Designing a nanobody against a ParE-like toxin domain-containing protein

Bacterial target: MISHTTDRFRKALKELPDHIQHQAKVAFELWKKNPYHPSLRFKQIHSSKPIYSVRIGRGYRAIGVQEDEVMIWFWIGSHADYDKLITQI

Starting nanobody (both chains are numbered sequentially, without an antibody scheme): QVQLQESGGGLVQSGGSLRLSCAASRNISDFYATGWYRQAPGNQRELVASITAGGFTRYVDSVKGRFTISRDIAENTVYLQMNSLNPEDTAVYYCKGSEIEGIDVPYYWGKGTQVTVSS

Here is the predicted structure of the unmutated complex.
């Protein structure tokens, strides 16, 4: 599984506190090794589309879309923002 | 509304070549992936080739080495160069664009272009 990020994701990540940026890096490296590690809470969040989320530390999540062998991470934000957004899809 | 318009299909002899074009109504750099699918009569639509925004390409095994997907950002166009065509490549070819909108990923399809390969 190959992991890519969008420009929007990278800009959003840079605006987060430095420790969250480090936690994101750790989470993505763990995801590459074992995407089903319990700490990641990796799960599909859309009923039919291949949209997934992972946990970043205690208060954040990232969202990606799978295209064949590639996961494209396109959103990162607080768990509160995540909870609001996922009810819309 | 995003629109995708395919062109370049037609009738070609076995061993020949065609270049399909898919023109998008807006900036294709906003798509995280674009691709070509085909559907022969009586079959399901199948992936032929795809390209991500980062340039990662994928091909179904039956076209590897014969087909090449590419993008021209300045022209807002995705191409499929099809070489060494054989009758099994006969199908309607569809362009697909995949976009990110908030946390949703809407898909867009073209109307299709017919490719017919005679023996």
């Amino acid at each position: 599984m190959i992991s890519h990020t969008t420009d929007r994701f990278r800009k959003a990540l840079k605006e987060l506190p430095d420790h969250i940026q480090h936690q994101a890096k750790v989470a993505f490296e763990l995801w590459k090794k074992n995407p089903y590690h319990p700490s990641l809470r990796f799960k599909q969040i859309h009923s039919s589309k291949p949209i997934y989320s992972v946990r970043i530390g205690r208060g954040y999540r990232a969202i990606g879309v799978q295209e064949d062998e590639v996961m494209i991470w396109f959103w990162i934000g607080s768990h509160a923002d995540y909870d609001k957004l996922i009810t819309q899809i | 509304q995003v629109q995708l318009q395919e062109s370049g299909g037609g009738l070609v002899q076995s061993g020949g070549s065609l270049r399909l074009s898919c023109a998008a109504s807006r900036n294709i750099s906003d798509f995280y992936a674009t691709g070509w699918y085909r559907q022969a009569p009586g079959n399901q639509r199948e992936l032929v080739a795809s390209i991500t925004a980062g340039g990662f390409t994928r091909y179904v095994d039956s076209v590897k080495g014969r087909f090449t997907i590419s993008r021209d950002i300045a022209e807002n166009t995705v191409y499929l160069q099809m070489n060494s065509l054989n009758p099994e490549d006969t199908a309607v070819y569809y362009c697909k664009g995949s976009e990110i909108e908030g946390i949703d990923v809407p898909y867009y399809w073209g109307k299709g272009t017919q490719v017919t390969v005679s023996s």

All structures and binding outcomes here are computed predictions, not measurements.

Q: Claim: the nanobody mutant Phe56Ser+Ile103Phe binds better than the starting design. Agree or disagree?

A: Disagree; it is predicted to bind far worse, with no reliable placement on the target. In the starting design, CDR2's Phe56 rests on target Ile2 and Val70, while CDR3's Ile103 nestles among target Ile63, Phe74, Trp75, Leu85, Ile86 and Ile89. Serine may sacrifice hydrophobic contact, or phenylalanine may crowd that pocket.

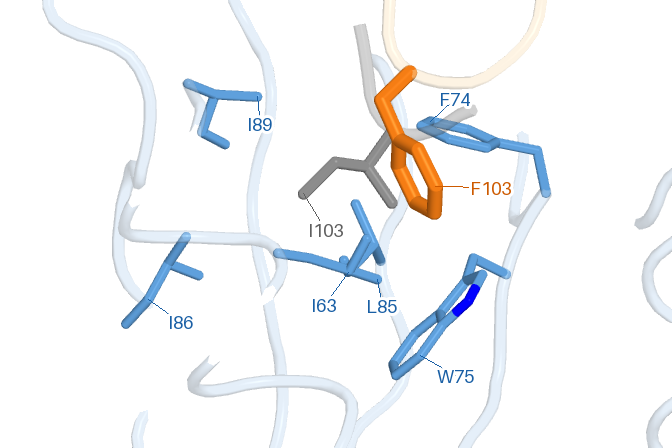
Ile103Phe (old side chain gray, new orange) among target Ile63, Phe74, Trp75, Leu85, Ile86 and Ile89 (blue). These views use one predicted model apiece and draw its polar contacts as dashes; a bond that most other predictions lack is treated as absent in the text.

Q: Should Ile100Thr+Asp104Pro be considered a gain-of-binding mutant?

A: No, it loses heavily in predicted binding, and its pose is uncertain. In CDR3, Ile100 lies against target Phe74 and Asp104 forms a salt bridge with target Lys49. Threonine is less hydrophobic, while proline removes the charge and constrains the backbone; either could be responsible.

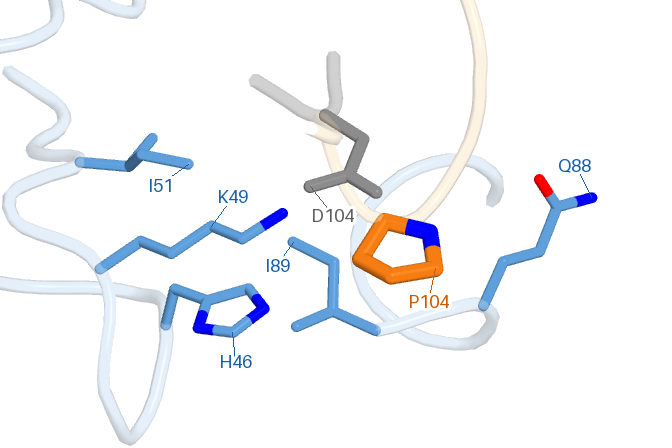
Asp104Pro near target His46, Lys49 and Ile51.

Q: Quick sanity check on Ile100Val+Gly102Trp: gain, loss, or wash?

A: A large predicted loss, without a dependable pose. Valine shortens the side chain meeting target Phe74. Gly102, also in CDR3, only grazes that ring, and tryptophan may be too bulky for its place in the loop.

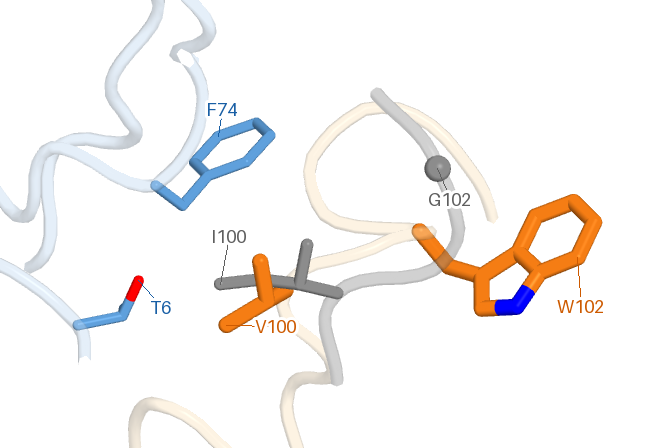
Ile100Val+Gly102Trp laid onto the earlier design's pose, with target Thr6 and Phe74.

Q: Claim: Ser50Arg+Thr52Ser+Ile103Tyr and the starting design bind about equally. True or false?

A: False; the mutant is predicted to bind worse and cannot be placed confidently. In CDR2, Ser50 originally hydrogen-bonds to target Asp68, and Thr52 brushes target His4 and Ile72. Arginine could complement Asp68 but needs much more room. Another aromatic at 103 may suit the pocket poorly, though neither has been tested alone.

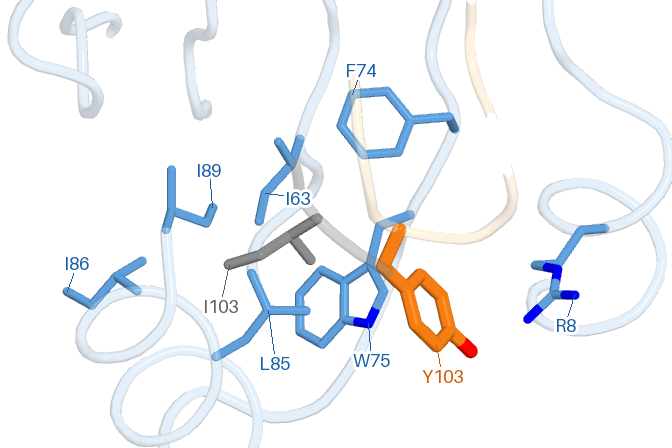
Ile103Tyr among target Ile63, Phe74, Trp75, Leu85, Ile86 and Ile89.

Q: Claim: Phe56Trp+Asp104Trp+Val105Trp binds better than the starting design. Agree or disagree?

A: Disagree; predicted binding is far worse, and no trustworthy pose emerges. CDR3's Val105 normally makes a backbone hydrogen bond to target Lys49 and touches target Ile51, Val65 and Phe74. Tryptophans here and at 56 and 104 probably overfill the interface, and Asp104's charge is gone too.

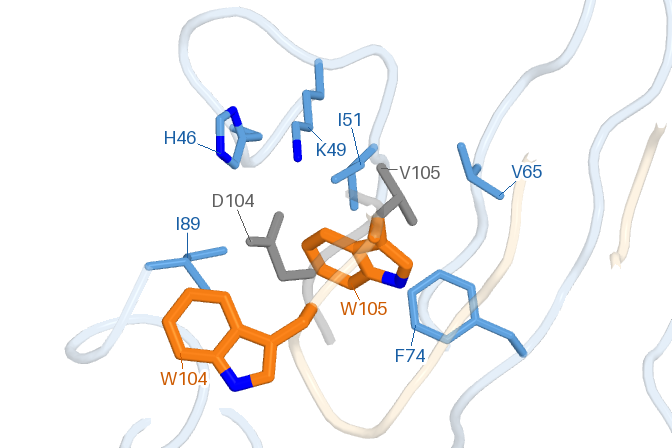
Val105Trp and Asp104Trp near target Lys49, Ile51, Val65 and Phe74.

Q: Should Thr34Ser+Tyr107Asp be considered a gain-of-binding mutant?

A: Yes, it gains predicted binding and becomes the current lead. CDR1 position 34 makes no lasting target contact before or after. CDR3's Tyr107 skimmed target Lys49 and Pro50, whereas aspartate holds no contact. The contacts do not explain the gain.

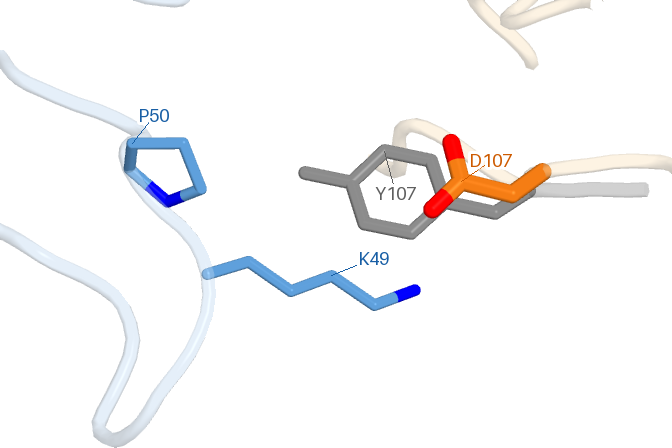
Tyr107Asp near target Lys49 and Pro50.

Q: Quick sanity check on Ala33Met+Gly54Glu+Pro106Ala: gain, loss, or wash?

A: A predicted gain, making this the current lead. In CDR1, Ala33 touched only target Glu67; the longer methionine also reaches hydrophobic Val70 and Ile72. In CDR2, Gly54's faint contact with target His4 gives way to a salt bridge between Glu54 and target Arg10. CDR3 position 106 loses its slight touch on target Lys49.

The pose also shifts. Nanobody Tyr32 now hydrogen-bonds to target Glu67, and framework Tyr37 and Leu47 engage target Asp68. Nanobody Thr52 and Phe56 leave target Val70, and Phe56 leaves target Ile2. The added contacts plausibly outweigh these losses, but no single substitution can be credited.

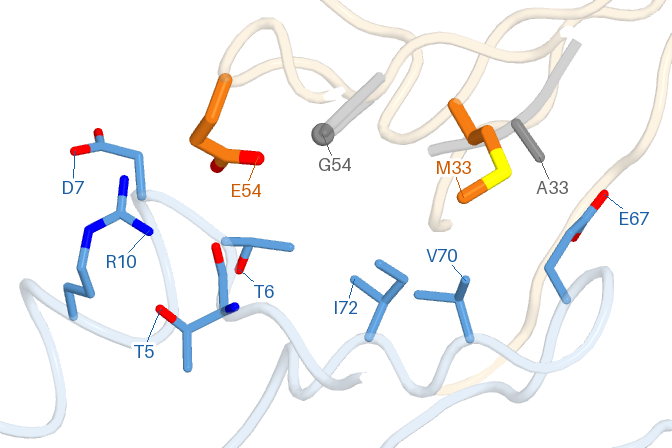
Ala33Met and Gly54Glu with target Arg10, Glu67, Val70 and Ile72.

Q: Claim: Ser98Glu+Ile100Leu and the current lead bind about equally. True or false?

A: False; the mutant is predicted to bind far worse, with an unresolved pose. CDR3's Ser98 sits beside target Glu67, which could repel a glutamate. Leucine keeps position 100 hydrophobic but changes the shape presented to target Phe74.

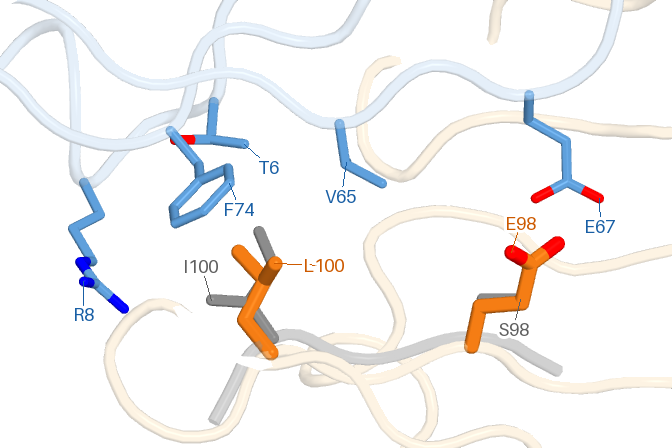
Ile100Leu and Ser98Glu near target Val65, Glu67 and Phe74.

Q: Claim: Tyr32Phe+Lys96Arg+Val105Tyr binds better than the current lead. Agree or disagree?

A: Disagree; it is predicted to bind worse. In CDR1, Phe32 retains contact with target Val65 and Ile72 but lacks the hydroxyl that bonded to Glu67. At CDR3's base, Arg96 extends lysine's salt bridge with target Glu67 to Asp68. Tyr105 keeps its backbone bond but trades target Ile51 for Lys49 and Pro50. The losses apparently outweigh the added charge pairing.

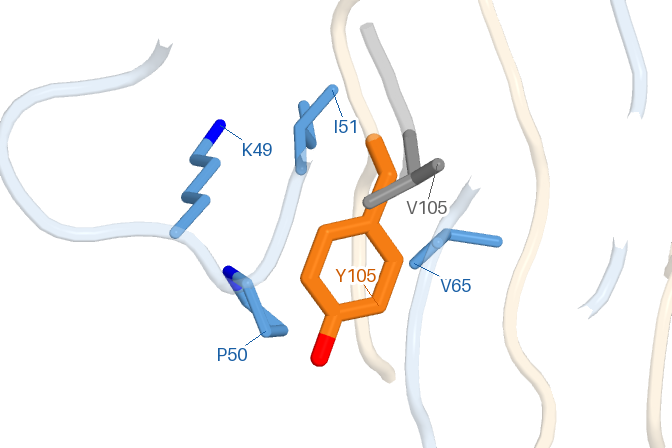
Val105Tyr with target Lys49, Pro50, Ile51 and Val65.

Q: Should Val105Ser be considered a gain-of-binding mutant?

A: No, predicted binding falls sharply. Serine preserves the backbone bond to target Lys49 but gives up valine's contacts with target Ile51 and Val65. Nanobody Ile100 picks up target Val65, while Ile103 loses target Trp75. This lone substitution suggests that position 105 needs hydrophobic contact as well as its backbone bond.

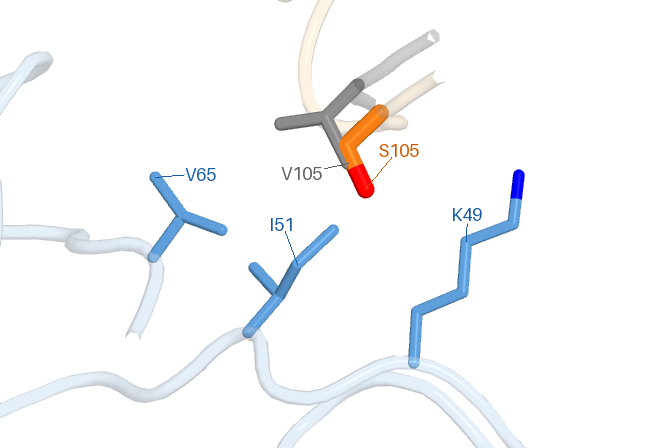
Val105Ser with target Lys49, Ile51 and Val65.

Q: Quick sanity check on Tyr32Thr+Met33Ser: gain, loss, or wash?

A: A predicted loss. Thr32 keeps target Ile72 but loses Val65 and the Glu67 hydrogen bond. Ser33 bonds to target Glu67 but no longer reaches Val70 or Ile72. Although nanobody Glu54 gains contacts with target Thr6 and Asp7, the smaller CDR1 residues probably cover the hydrophobic strand surface less well.

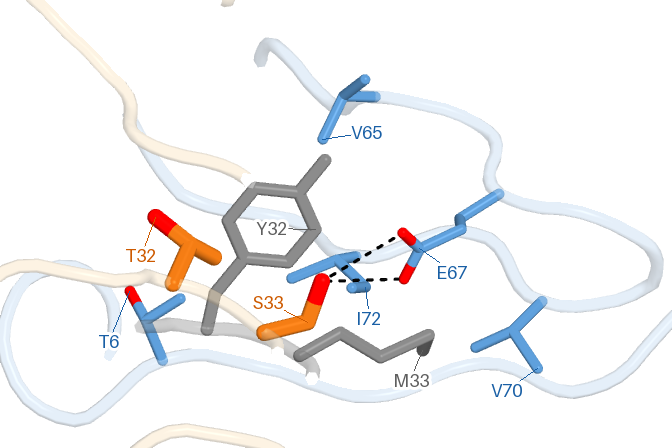
Tyr32Thr+Met33Ser with target Val65, Glu67, Val70 and Ile72.

Q: Claim: Tyr32Leu+Gly102Val and the current lead bind about equally. True or false?

A: False; predicted binding is far worse, and the pose is unreliable. Leucine cannot reproduce Tyr32's hydrogen bond to target Glu67. Gly102 lies lightly against target Arg8 and Phe74, where branched valine may strain the loop.

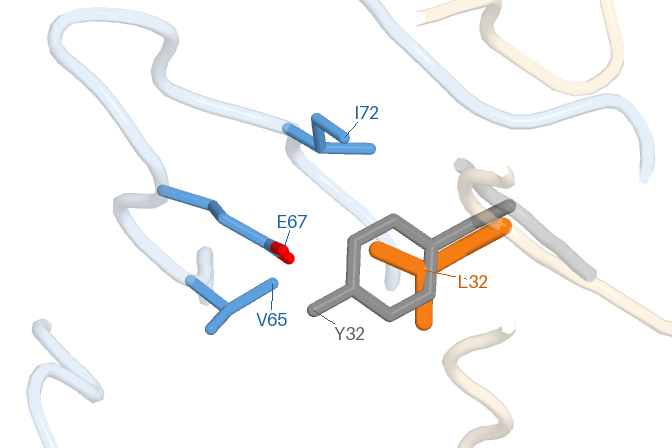
Tyr32Leu near target Val65, Glu67 and Ile72.

Q: Claim: Lys96Tyr+Gly102Met+Asp107Thr binds better than the current lead. Agree or disagree?

A: Disagree; it is predicted to bind worse. Tyr96 exchanges the salt bridge to target Glu67 for a hydrogen bond to Asp68. Met102 adds only glancing contacts with target Leu85 and Gln88, and nanobody Ile103 loses target Trp75. Thr107 removes a negative charge that, in the lead's pose, sits near target Glu67, but any relief seems outweighed.

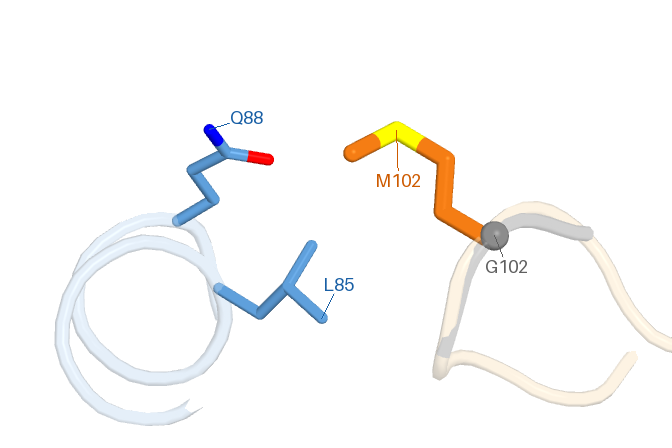
Gly102Met with target Leu85 and Gln88.

Q: Should Asp107Tyr be considered a gain-of-binding mutant?

A: Yes, it shows a large predicted gain and becomes the current lead. The restored tyrosine only brushes target Pro50, Val65 and Glu67, while nanobody Tyr32 sits more snugly against Glu67. Removing repulsion between Asp107 and target Glu67 probably helps. Aspartate arrived in an improved mutant, but alongside Thr34Ser and before the pose shifted.

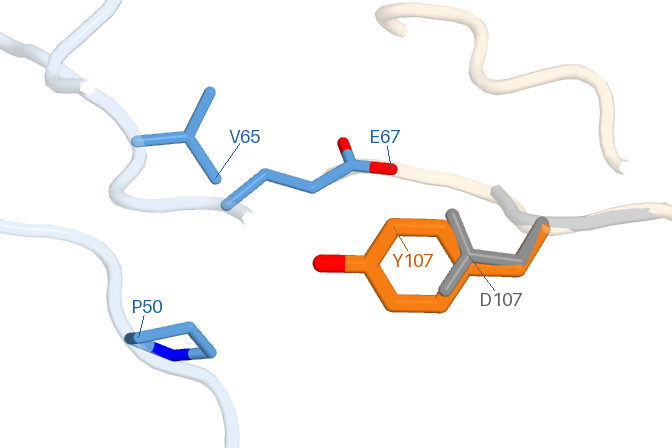
Asp107Tyr with target Pro50, Val65 and Glu67.

Q: Quick sanity check on Tyr32Met+Phe56Gln: gain, loss, or wash?

A: A predicted loss. Met32 still touches target Val65, Glu67 and Ile72 but loses the hydrogen bond. Gln56 keeps phenylalanine's contact with target His4 and adds a hydrogen bond. Nanobody Glu54 turns from target Arg10 to His4, and Met33 loses target Val70. The new His4 contacts seem insufficient compensation.

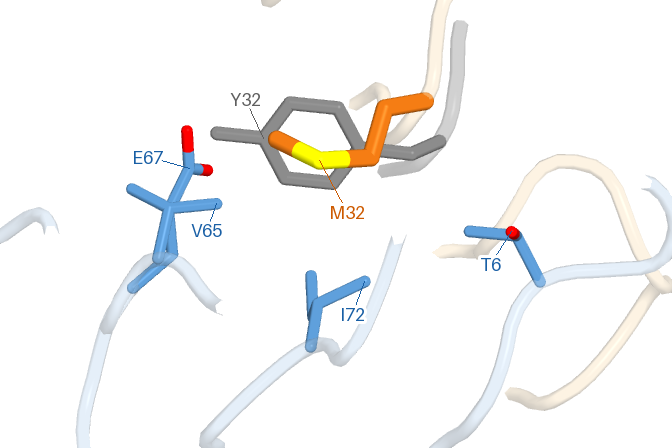
Tyr32Met with target Val65, Glu67 and Ile72.

Q: Claim: Met33Ser+Ile103Pro+Val105Ile and the current lead bind about equally. True or false?

A: False; the mutant is predicted to bind worse. Ser33 gives up target Val70 and Ile72 and scarcely reaches Glu67. Pro103 touches target Leu85, Gln88 and Ile89 but abandons Ile63, Phe74, Trp75 and Ile86. Ile105 preserves valine's contacts, so lost hydrophobic coverage at 33 and 103 is the likelier cause, despite a new salt bridge from nanobody Arg58 to target Glu69.

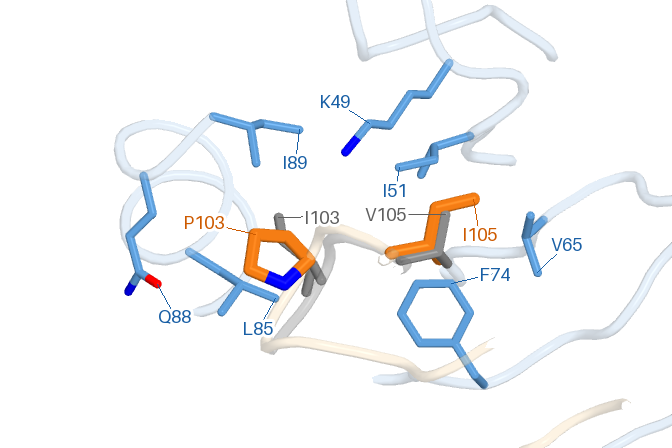
Ile103Pro and Val105Ile with target Ile51, Val65, Phe74, Leu85 and Ile89.

The best design overall is the lead produced by Asp107Tyr, which differs from the start by Ala33Met+Thr34Ser+Gly54Glu+Pro106Ala. It has a confidently modelled interface and is predicted to bind far better than the start.

Final nanobody: QVQLQESGGGLVQSGGSLRLSCAASRNISDFYMSGWYRQAPGNQRELVASITAEGFTRYVDSVKGRFTISRDIAENTVYLQMNSLNPEDTAVYYCKGSEIEGIDVAYYWGKGTQVTVSS

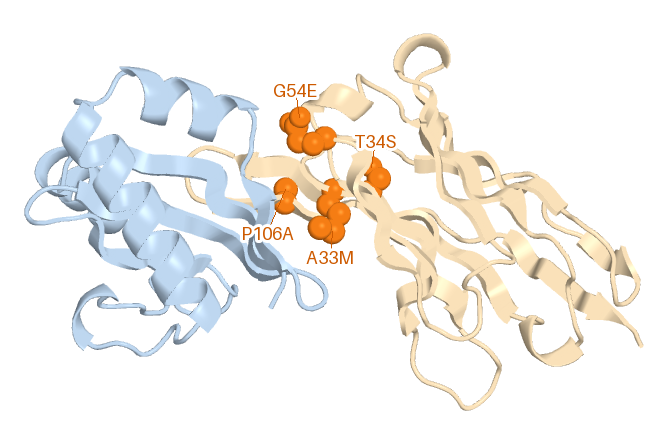
The final complex, with the target pale blue, the nanobody pale orange and side chains that differ from the start as orange spheres.

Against this target, the predictions favor well-fitted hydrophobic side chains on the nanobody: Ile103 in the pocket around target Phe74 and Trp75, Ile100 against Phe74, Val105 over Ile51 and Val65, and Met33 reaching Val70 and Ile72. Tyrosine suits position 32, offering both a ring for the hydrophobic surface and a hydroxyl for target Glu67.

They also favor complementary charges: nanobody Lys96 with target Glu67, Asp104 with target Lys49, and Glu54 with target Arg10. They disfavor acidic residues near target Glu67, small polar residues at 32, 33 or 105, and added bulk at nanobody positions 102 to 105. The evidence is firmest for positions 105 and 107, the only ones changed alone.